# Side-chain replacements in a minibinder against P45/48

The surface covered by this 92-residue minibinder lay on the 6-Cys domain of gametocyte surface protein P45/48 from Plasmodium falciparum. It centred on a strand rich in acidic and aromatic side chains, flanked by loops of mixed polar and hydrophobic character. All structures here were computed, and every statement about binding was inferred from them rather than measured.

Target sequence: VIHGCNFSSNVSSKHTFTDSLDISLVDDSAHISCNVHLSEPKYNHLVGLNCPGDIIPDCFFQVYQPESEELEPSNIVYLDSQINIGDIEYYEDAEGDDKIKLFGIVGSIPKTTSFTCICKKDKKSAYMTVTID

Starting binder: GEEFTEEELEDIREILEEEGIDEEVIDKIIEIARENEDEEVEIKGKTLNVILYRVYTSENRNYSPPYKRAVYVQYGDDEYIIDGKRYFRLSQ

This is the structural model for those sequences.
């Protein structure tokens, strides 16, 4: 199972997410939020999202700092600089127009880390905020 | 390239053997990985779900396509992601 957010109206039997929030149901120029919490010093989890549009920033290589509601380049950081846990492996897949982005956590997390990724489709926005403690 | 090499497939097989997975199930996983196309099938009384991911790190993120792949395996209650010599048994 993927600890994360499926923002697509498609239900894939092969990609099971902990949360589903259909971005197509969001009003134009509005957003929905999906919050992912992982509280464990040692993780063997996949974290990720499914987006039928554009994923911003270049997640999960790059993520927005905590509390970022703006698409500002100055708020973009590299995830591996935020999580001091060895090499991070990033996985991706696609299913039709849906883009699936994942990362795997290996080792323990020394401190609370939080970051945001955004899925945008047709002037609608879905925010995924991940907190790892 | 885009396909698993025979060496990578043998590495995946060895990992699955160490996990104690039935040889018939391992043969099917290797077949799916070689074909490089996701598949869900019932085998030996359990659901086998195999998903092929493209894998990259900070060092190779700009390659297109990525030169590494991973196989995600769910078989019954067991869950793994395997990218050659490394693998992770995933928590529920």
């Amino acid at each position: 199972v993927i600890h994360g957010c499926n923002f697509s109206s498609n239900v894939s039997s092969k990609h099971t997410f902990t949360d589903s929030l259909d971005i197509s149901l969001v009003d134009d120029s509005a957003h929905i939020s999906c919050n992912v919490h992982l509280s464990e010093p040692k993780y063997n989890h996949l974290v990720g999202l499914n987006c039928p549009g554009d994923i911003i920033p270049d997640c999960f290589f790059q993520v927005y700092q905590p509390e970022s509601e703006e698409l500002e380049p100055s708020n973009i950081v590299y995830l591996d600089s935020q999580i001091n846990i060895g090499d991070i492996e990033y996985y991706e897949d696609a299913e039709g127009d849906d883009k699936i982005k994942l990362f795997g956590i290996v080792g323990s997390i020394p401190k609370t880390t939080s970051f945001t990724c955004i899925c945008k489709k047709d002037k609608k926005s879905a925010y995924m905020t991940v907190t790892i403690d | 390239g885009e396909e698993f090499t025979e060496e990578e497939l043998e590495d995946i097989r060895e990992i699955l053997e160490e996990e104690g997975i039935d040889e018939e199930v391992i043969d099917k996983i290797i077949e799916i990985a070689r074909e490089n196309e996701d598949e869900e099938v019932e085998i030996k009384g359990k659901t086998l779900n195999v998903i092929l991911y493209r894998v990259y790190t900070s060092e190779n993120r700009n390659y297109s396509p990525p030169y590494k792949r991973a196989v995600y395996v769910q078989y019954g209650d067991d869950e793994y992601i395997i990218d050659g010599k490394r693998y992770f048994r995933l928590s529920q």

In the starting model, the binder's second strand paired with the target's strand through backbone hydrogen bonds, binder R54 to target E92 and binder Y56 to target Y90. Each trial was made on the best design so far, called the working design, and compared with it.

## Trial 1: D38R and V55L

Under D38R and V55L, predicted affinity did not move appreciably. Binder D38, in a loop, had rested against target K14, close to the like charge of target D93. Arginine formed a salt bridge with D93 and a hydrogen bond to the backbone of target E95, but put its own positive charge near K14. On the second strand, binder L55 touched target E89 and Y91 as valine had.

Elsewhere, binder S58 and R61 lost their links to target D80, D58 and F61, so gains and losses may have cancelled. The starting binder remained the working design.

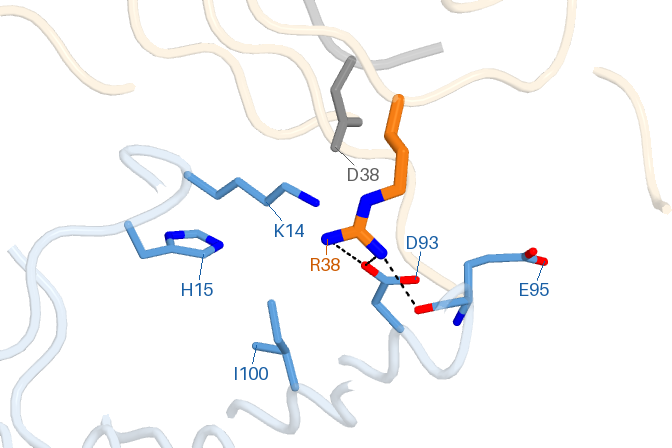
D38R, with the old side chain in gray, the new one in orange, and target residues including K14, D93 and E95 in blue. Throughout, dashed lines are the polar contacts of just the one model drawn; the discussion ignores those that don't recur across predictions.

## Trial 2: D38S and S91N

Once D38S and S91N were made, binding was predicted to be better. Serine at binder position 38 only grazed target K14 and carried no charge to oppose target D93. Near the binder's C-terminus, S91 had shared a backbone hydrogen bond with target N44, whereas asparagine merely brushed target N44 and H45. Neighbouring binder L90 gained contact with H45.

A neutral residue may suit a spot between opposite target charges, although neither replacement was tested alone. Both were carried forward.

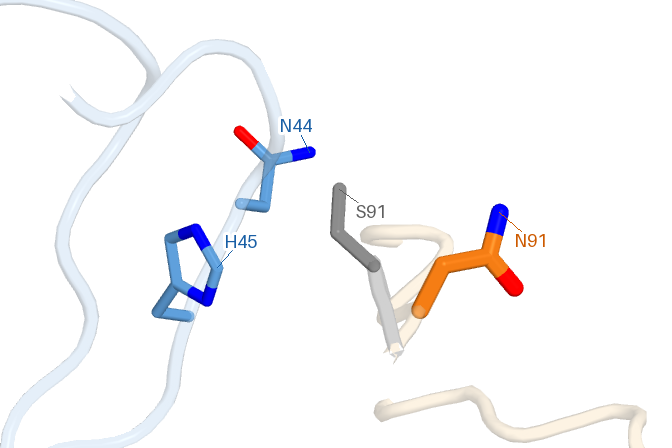
S91N beside target N44 and H45.

## Trial 3: S38Y and L90Y

Relative to the working design, S38Y and L90Y made the modelled interaction weaker. Binder Y38 leaned on target K14 and hydrogen-bonded to the backbone of target S13. In the binder's terminal loop, Y90 kept leucine's contacts with target N44, H45 and L46 and also reached G104.

However, binder N49 lost its hydrogen bond to the K14 backbone, and binder I51 parted from target H15. The larger rings may have made their contacts at their neighbours' expense. Neither was kept.

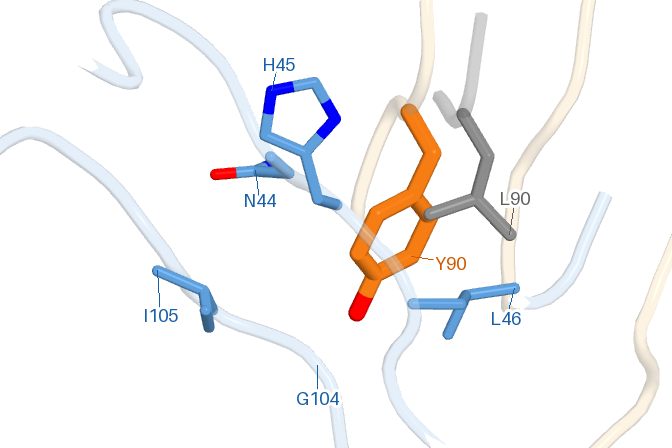
L90Y among target N44, H45, L46 and G104.

## Trial 4: R61N

With R61N, the binder's predicted affinity fell. From the binder's third helix, arginine had formed salt bridges with target D58 and E92 and lain against F61, though near the like charge of target K101. Asparagine instead touched and hydrogen-bonded to target Y78, and the bond to target D80 passed from binder S58 to binder E59 and N60. A short, neutral amide probably could not replace arginine's reach and charge in this acidic area. R61 stayed.

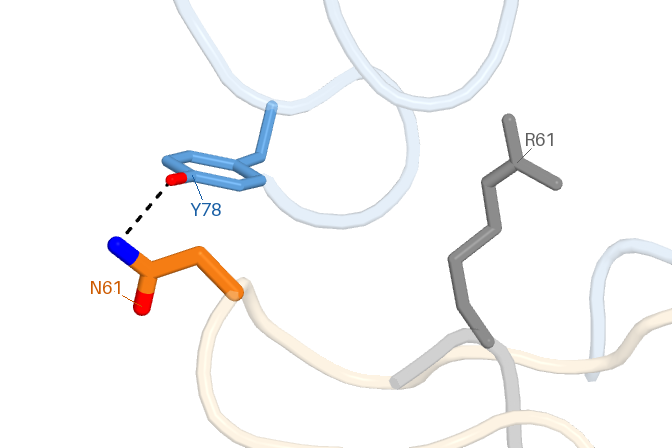
R61N near target Y78, with the old binder laid onto the new pose.

## Trial 5: E35K

Under E35K, computed affinity moved slightly upward. Neither glutamate nor lysine at this site in the binder's second helix made lasting contact with the target. Elsewhere, binder R61 was no longer close to target K101, and binder Y56 lost contact with target E92. Extra positive charge might suit an acidic target at a distance, but the contacts gave no clear explanation. E35K joined the working design.

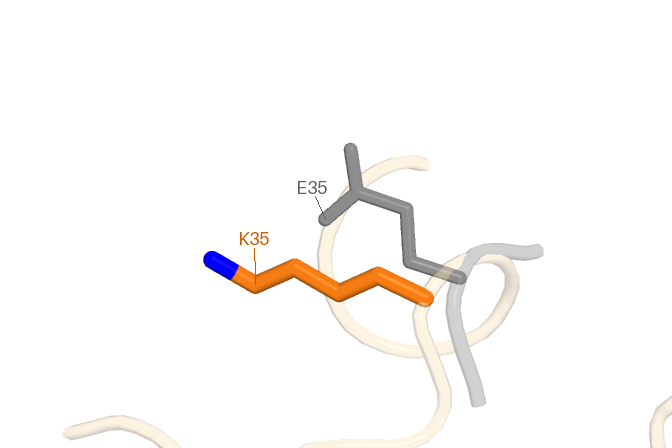
E35K, with no target residue close enough to be drawn.

## Trial 6: D83H and F88Y

When D83H and F88Y were made, binding was expected to be better. On the binder's fourth strand, D83 had held a negative charge near target E89. Histidine nestled against target E89 and Y91 and hydrogen-bonded to the latter. On the fifth strand, binder F88 had touched target N44 and V106, while tyrosine lay against E89 and hydrogen-bonded to it. Binder N91 also gained hydrogen bonds to target H3 and the N44 backbone.

Exchanging a repelling acid for hydrogen-bond donors around E89 plausibly helped, though the two contributions could not be separated. Both replacements were carried forward.

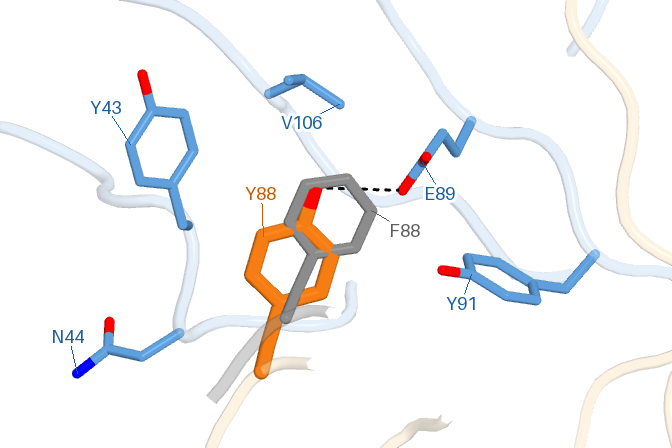
F88Y with target N44, E89, Y91 and V106.

## Trial 7: V55Y and E79V

Compared with the working design, V55Y and E79V weakened the predicted interaction. Binder V55 had touched both target E89 and Y91, but tyrosine retained only Y91. On the fourth strand, binder E79 had hydrogen-bonded to the backbone of target V1, which valine's side chain could not do. Hydrogen bonds from binder Y88 to target E89 and binder N91 to target H3 also vanished. Crowding at position 55, the lost polar contact at 79, or both could have been responsible. The pair was dropped.

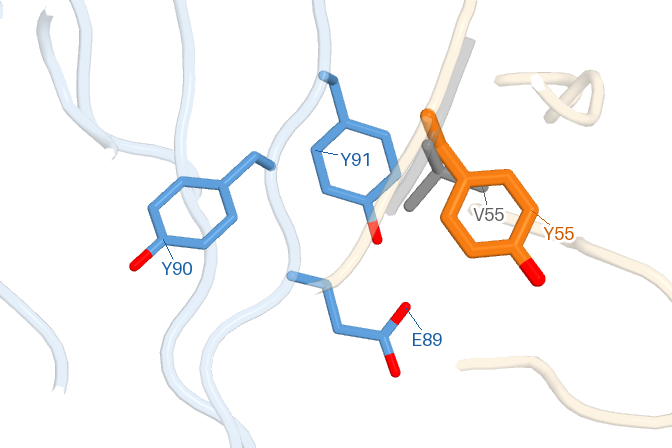
V55Y opposite target E89, Y90 and Y91.

## Trial 8: Y72T and Y88L

With Y72T and Y88L, modelled affinity fell sharply. Binder Y72, on the third strand, had rested on target H15, which the shorter threonine scarcely reached. Leucine at binder position 88 gave up the hydrogen bond to target E89 and settled against target Y43, N44 and L46. Binder I51 and V55 also lost contact with H15 and E89, respectively. Looser packing around both target residues may explain the large drop, despite a new salt bridge from binder R54 to target E92. Both tyrosines stayed.

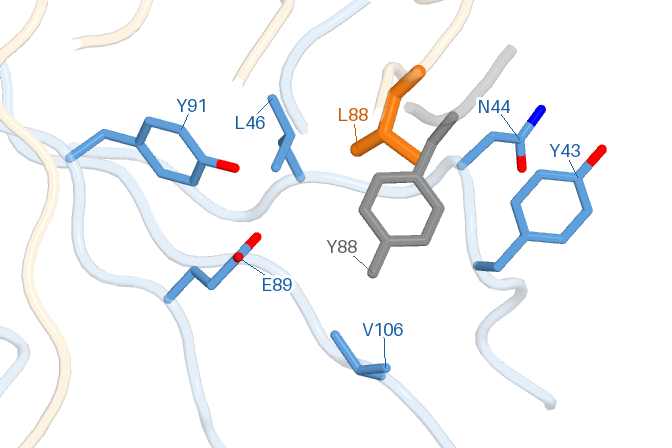
Y88L with target Y43, N44, L46 and E89.

## Trial 9: L52K and A70I

Under L52K and A70I, predicted affinity moved steeply downward. Binder position 52, on the second strand, only skimmed target D93 as either leucine or lysine. On the third strand, binder I70 touched target Y91 as alanine had, but binder I81 and H83 both lost their hold on that ring. The bulkier isoleucine may have displaced them, although an effect of lysine on the binder's own fold was also possible. Neither replacement was retained.

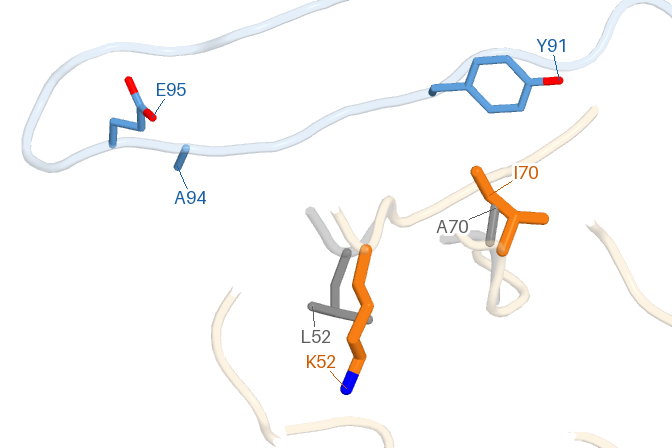
A70I and L52K with target Y91, A94 and E95.

## Trial 10: Y56I

With Y56I in place, binding was predicted to be poorer. Isoleucine preserved this second-strand position's backbone hydrogen bond and contact with target Y90, and added contacts with target F61, Y91 and E92. Yet binder S58 lost its hydrogen bond to target D80, binder R61 its salt bridge to target D58, and binder V55 its contact with target E89. The branched side chain may have shifted the adjoining helix, costing more than it gained. Y56 stayed.

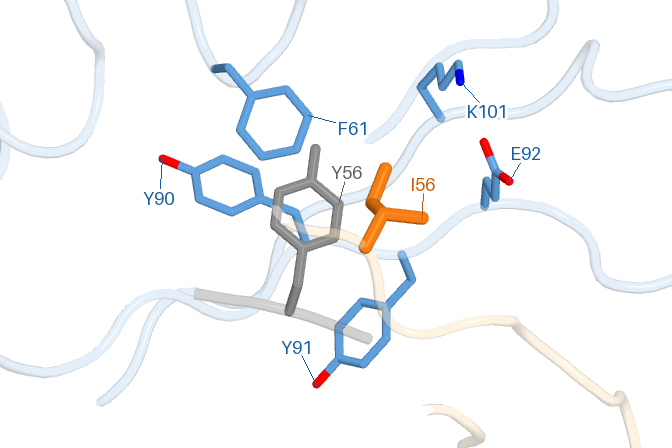
Y56I among target F61, Y90, Y91 and E92.

## Trial 11: S38K and R86N

Relative to the working design, S38K and R86N made the computed interaction far weaker. Where serine had hardly met the target, binder K38 lay against target K14, formed salt bridges with D93 and E95, and hydrogen-bonded to the A94 backbone. On the fifth strand, however, binder N86 lost arginine's salt bridge to target E89 and found no stable partner. Binder H83 also separated from target Y91.

Disruption around E89 and Y91 seemed the likelier cause, since a positive residue at position 38 had been tolerated in trial 1. Both replacements were discarded.

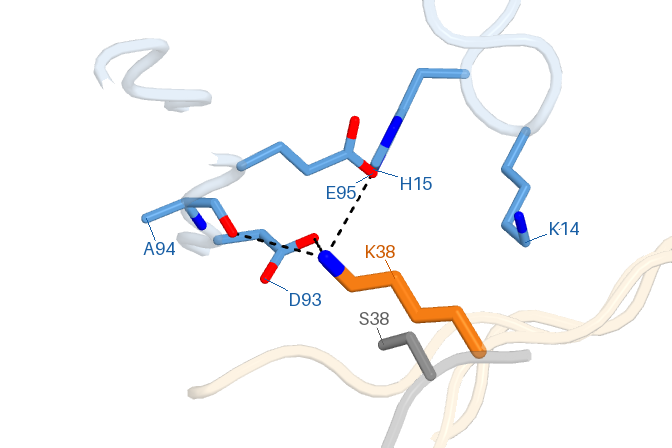
S38K near target K14, D93, A94 and E95.

## Trial 12: L52P

With L52P, expected affinity for the target fell. Proline, like leucine, made only glancing contact with target D93. Farther away, binder H83 lost its contact and hydrogen bond with target Y91, and binder Y88 its hydrogen bond to target E89. Proline lacks a backbone NH and fits poorly within a sheet, so it may have distorted the strand that paired with the target. The working design was unchanged.

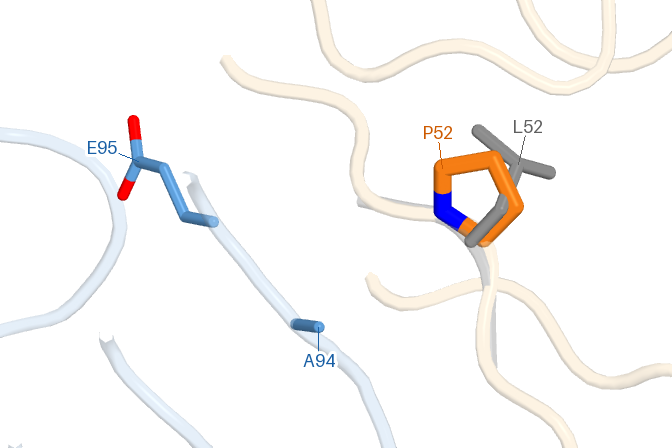
L52P near target A94 and E95.

## Trial 13: K44N and L52P

Under K44N and L52P, modelled affinity moved downward. Binder position 44, in a loop, had no persistent target contact before or after, and binder P52 again only grazed target D93. The same bonds from binder H83 and Y88 disappeared as with proline alone, suggesting that proline drove the decline and asparagine did not rescue it. Neither was kept.

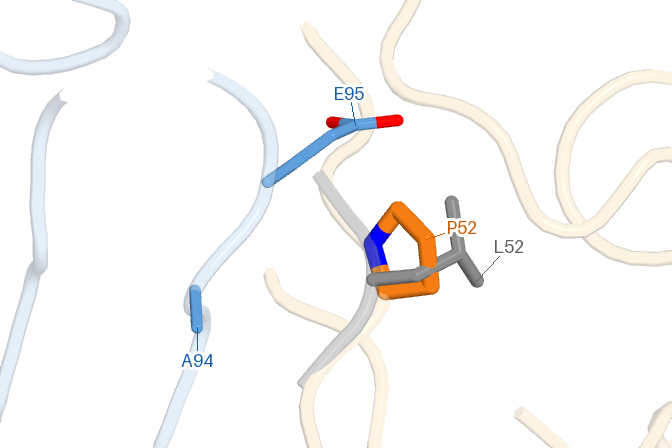
L52P in the double replacement, with target A94 and E95.

## Trial 14: S38N and Y53K

Once S38N and Y53K were made, binding was predicted to be far poorer. Binder Y53, on the second strand, had hydrogen-bonded to target H15 and fitted among target H15, Y91, E92, D93 and L102, whereas binder S38 had been peripheral. The variant could not be placed reliably on the target, so its contacts were unknown. Losing the broad aromatic ring was the more plausible cause, though it was not isolated. Both replacements were dropped.

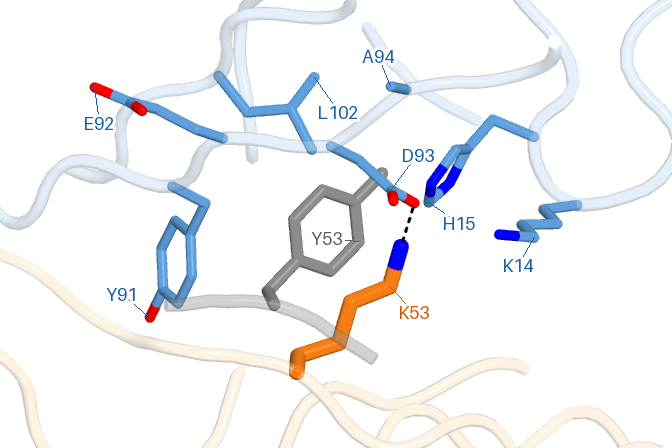
Y53K with target H15, Y91, E92, D93 and L102.

## The design with E35K, D38S, D83H, F88Y and S91N

The best design overall was the one reached in trial 6. It was predicted to bind far better than the starting binder, and its interface was modelled with confidence.

Final binder: GEEFTEEELEDIREILEEEGIDEEVIDKIIEIARKNESEEVEIKGKTLNVILYRVYTSENRNYSPPYKRAVYVQYGDDEYIIHGKRYYRLNQ

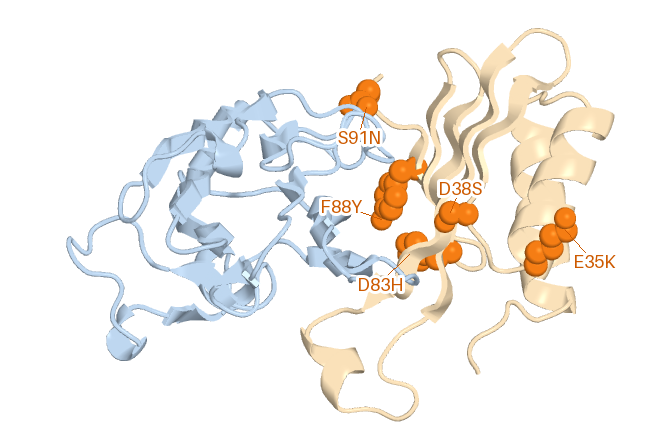
The whole final complex, with the target in pale blue, the binder in pale orange, and side chains that differ from the start as orange spheres.

## What this target wants from a binder

The predictions favored a binder strand paired with target Y90 and E92 through the backbone of binder positions 54 and 56, with tyrosines at 53 and 56 and a compact aliphatic residue at 55. Target E89 was best met by positive charge and a hydrogen-bond donor, from binder R86 and Y88, and target Y91 by a small binder A70 alongside I81 and H83. At the edges, the preferred design had binder R61 reaching target D58 and F61, an aromatic binder Y72 against target H15, and a small neutral residue at binder position 38. Apart from those at 56 and 61, these preferences rested on paired replacements or on contacts alone.

The predictions disfavored proline in the pairing strand and, less certainly, an acid beside target E89 or added bulk at binder position 70. New contacts did not raise predicted affinity when they came at the cost of the bonds to target D58, E89 and Y91.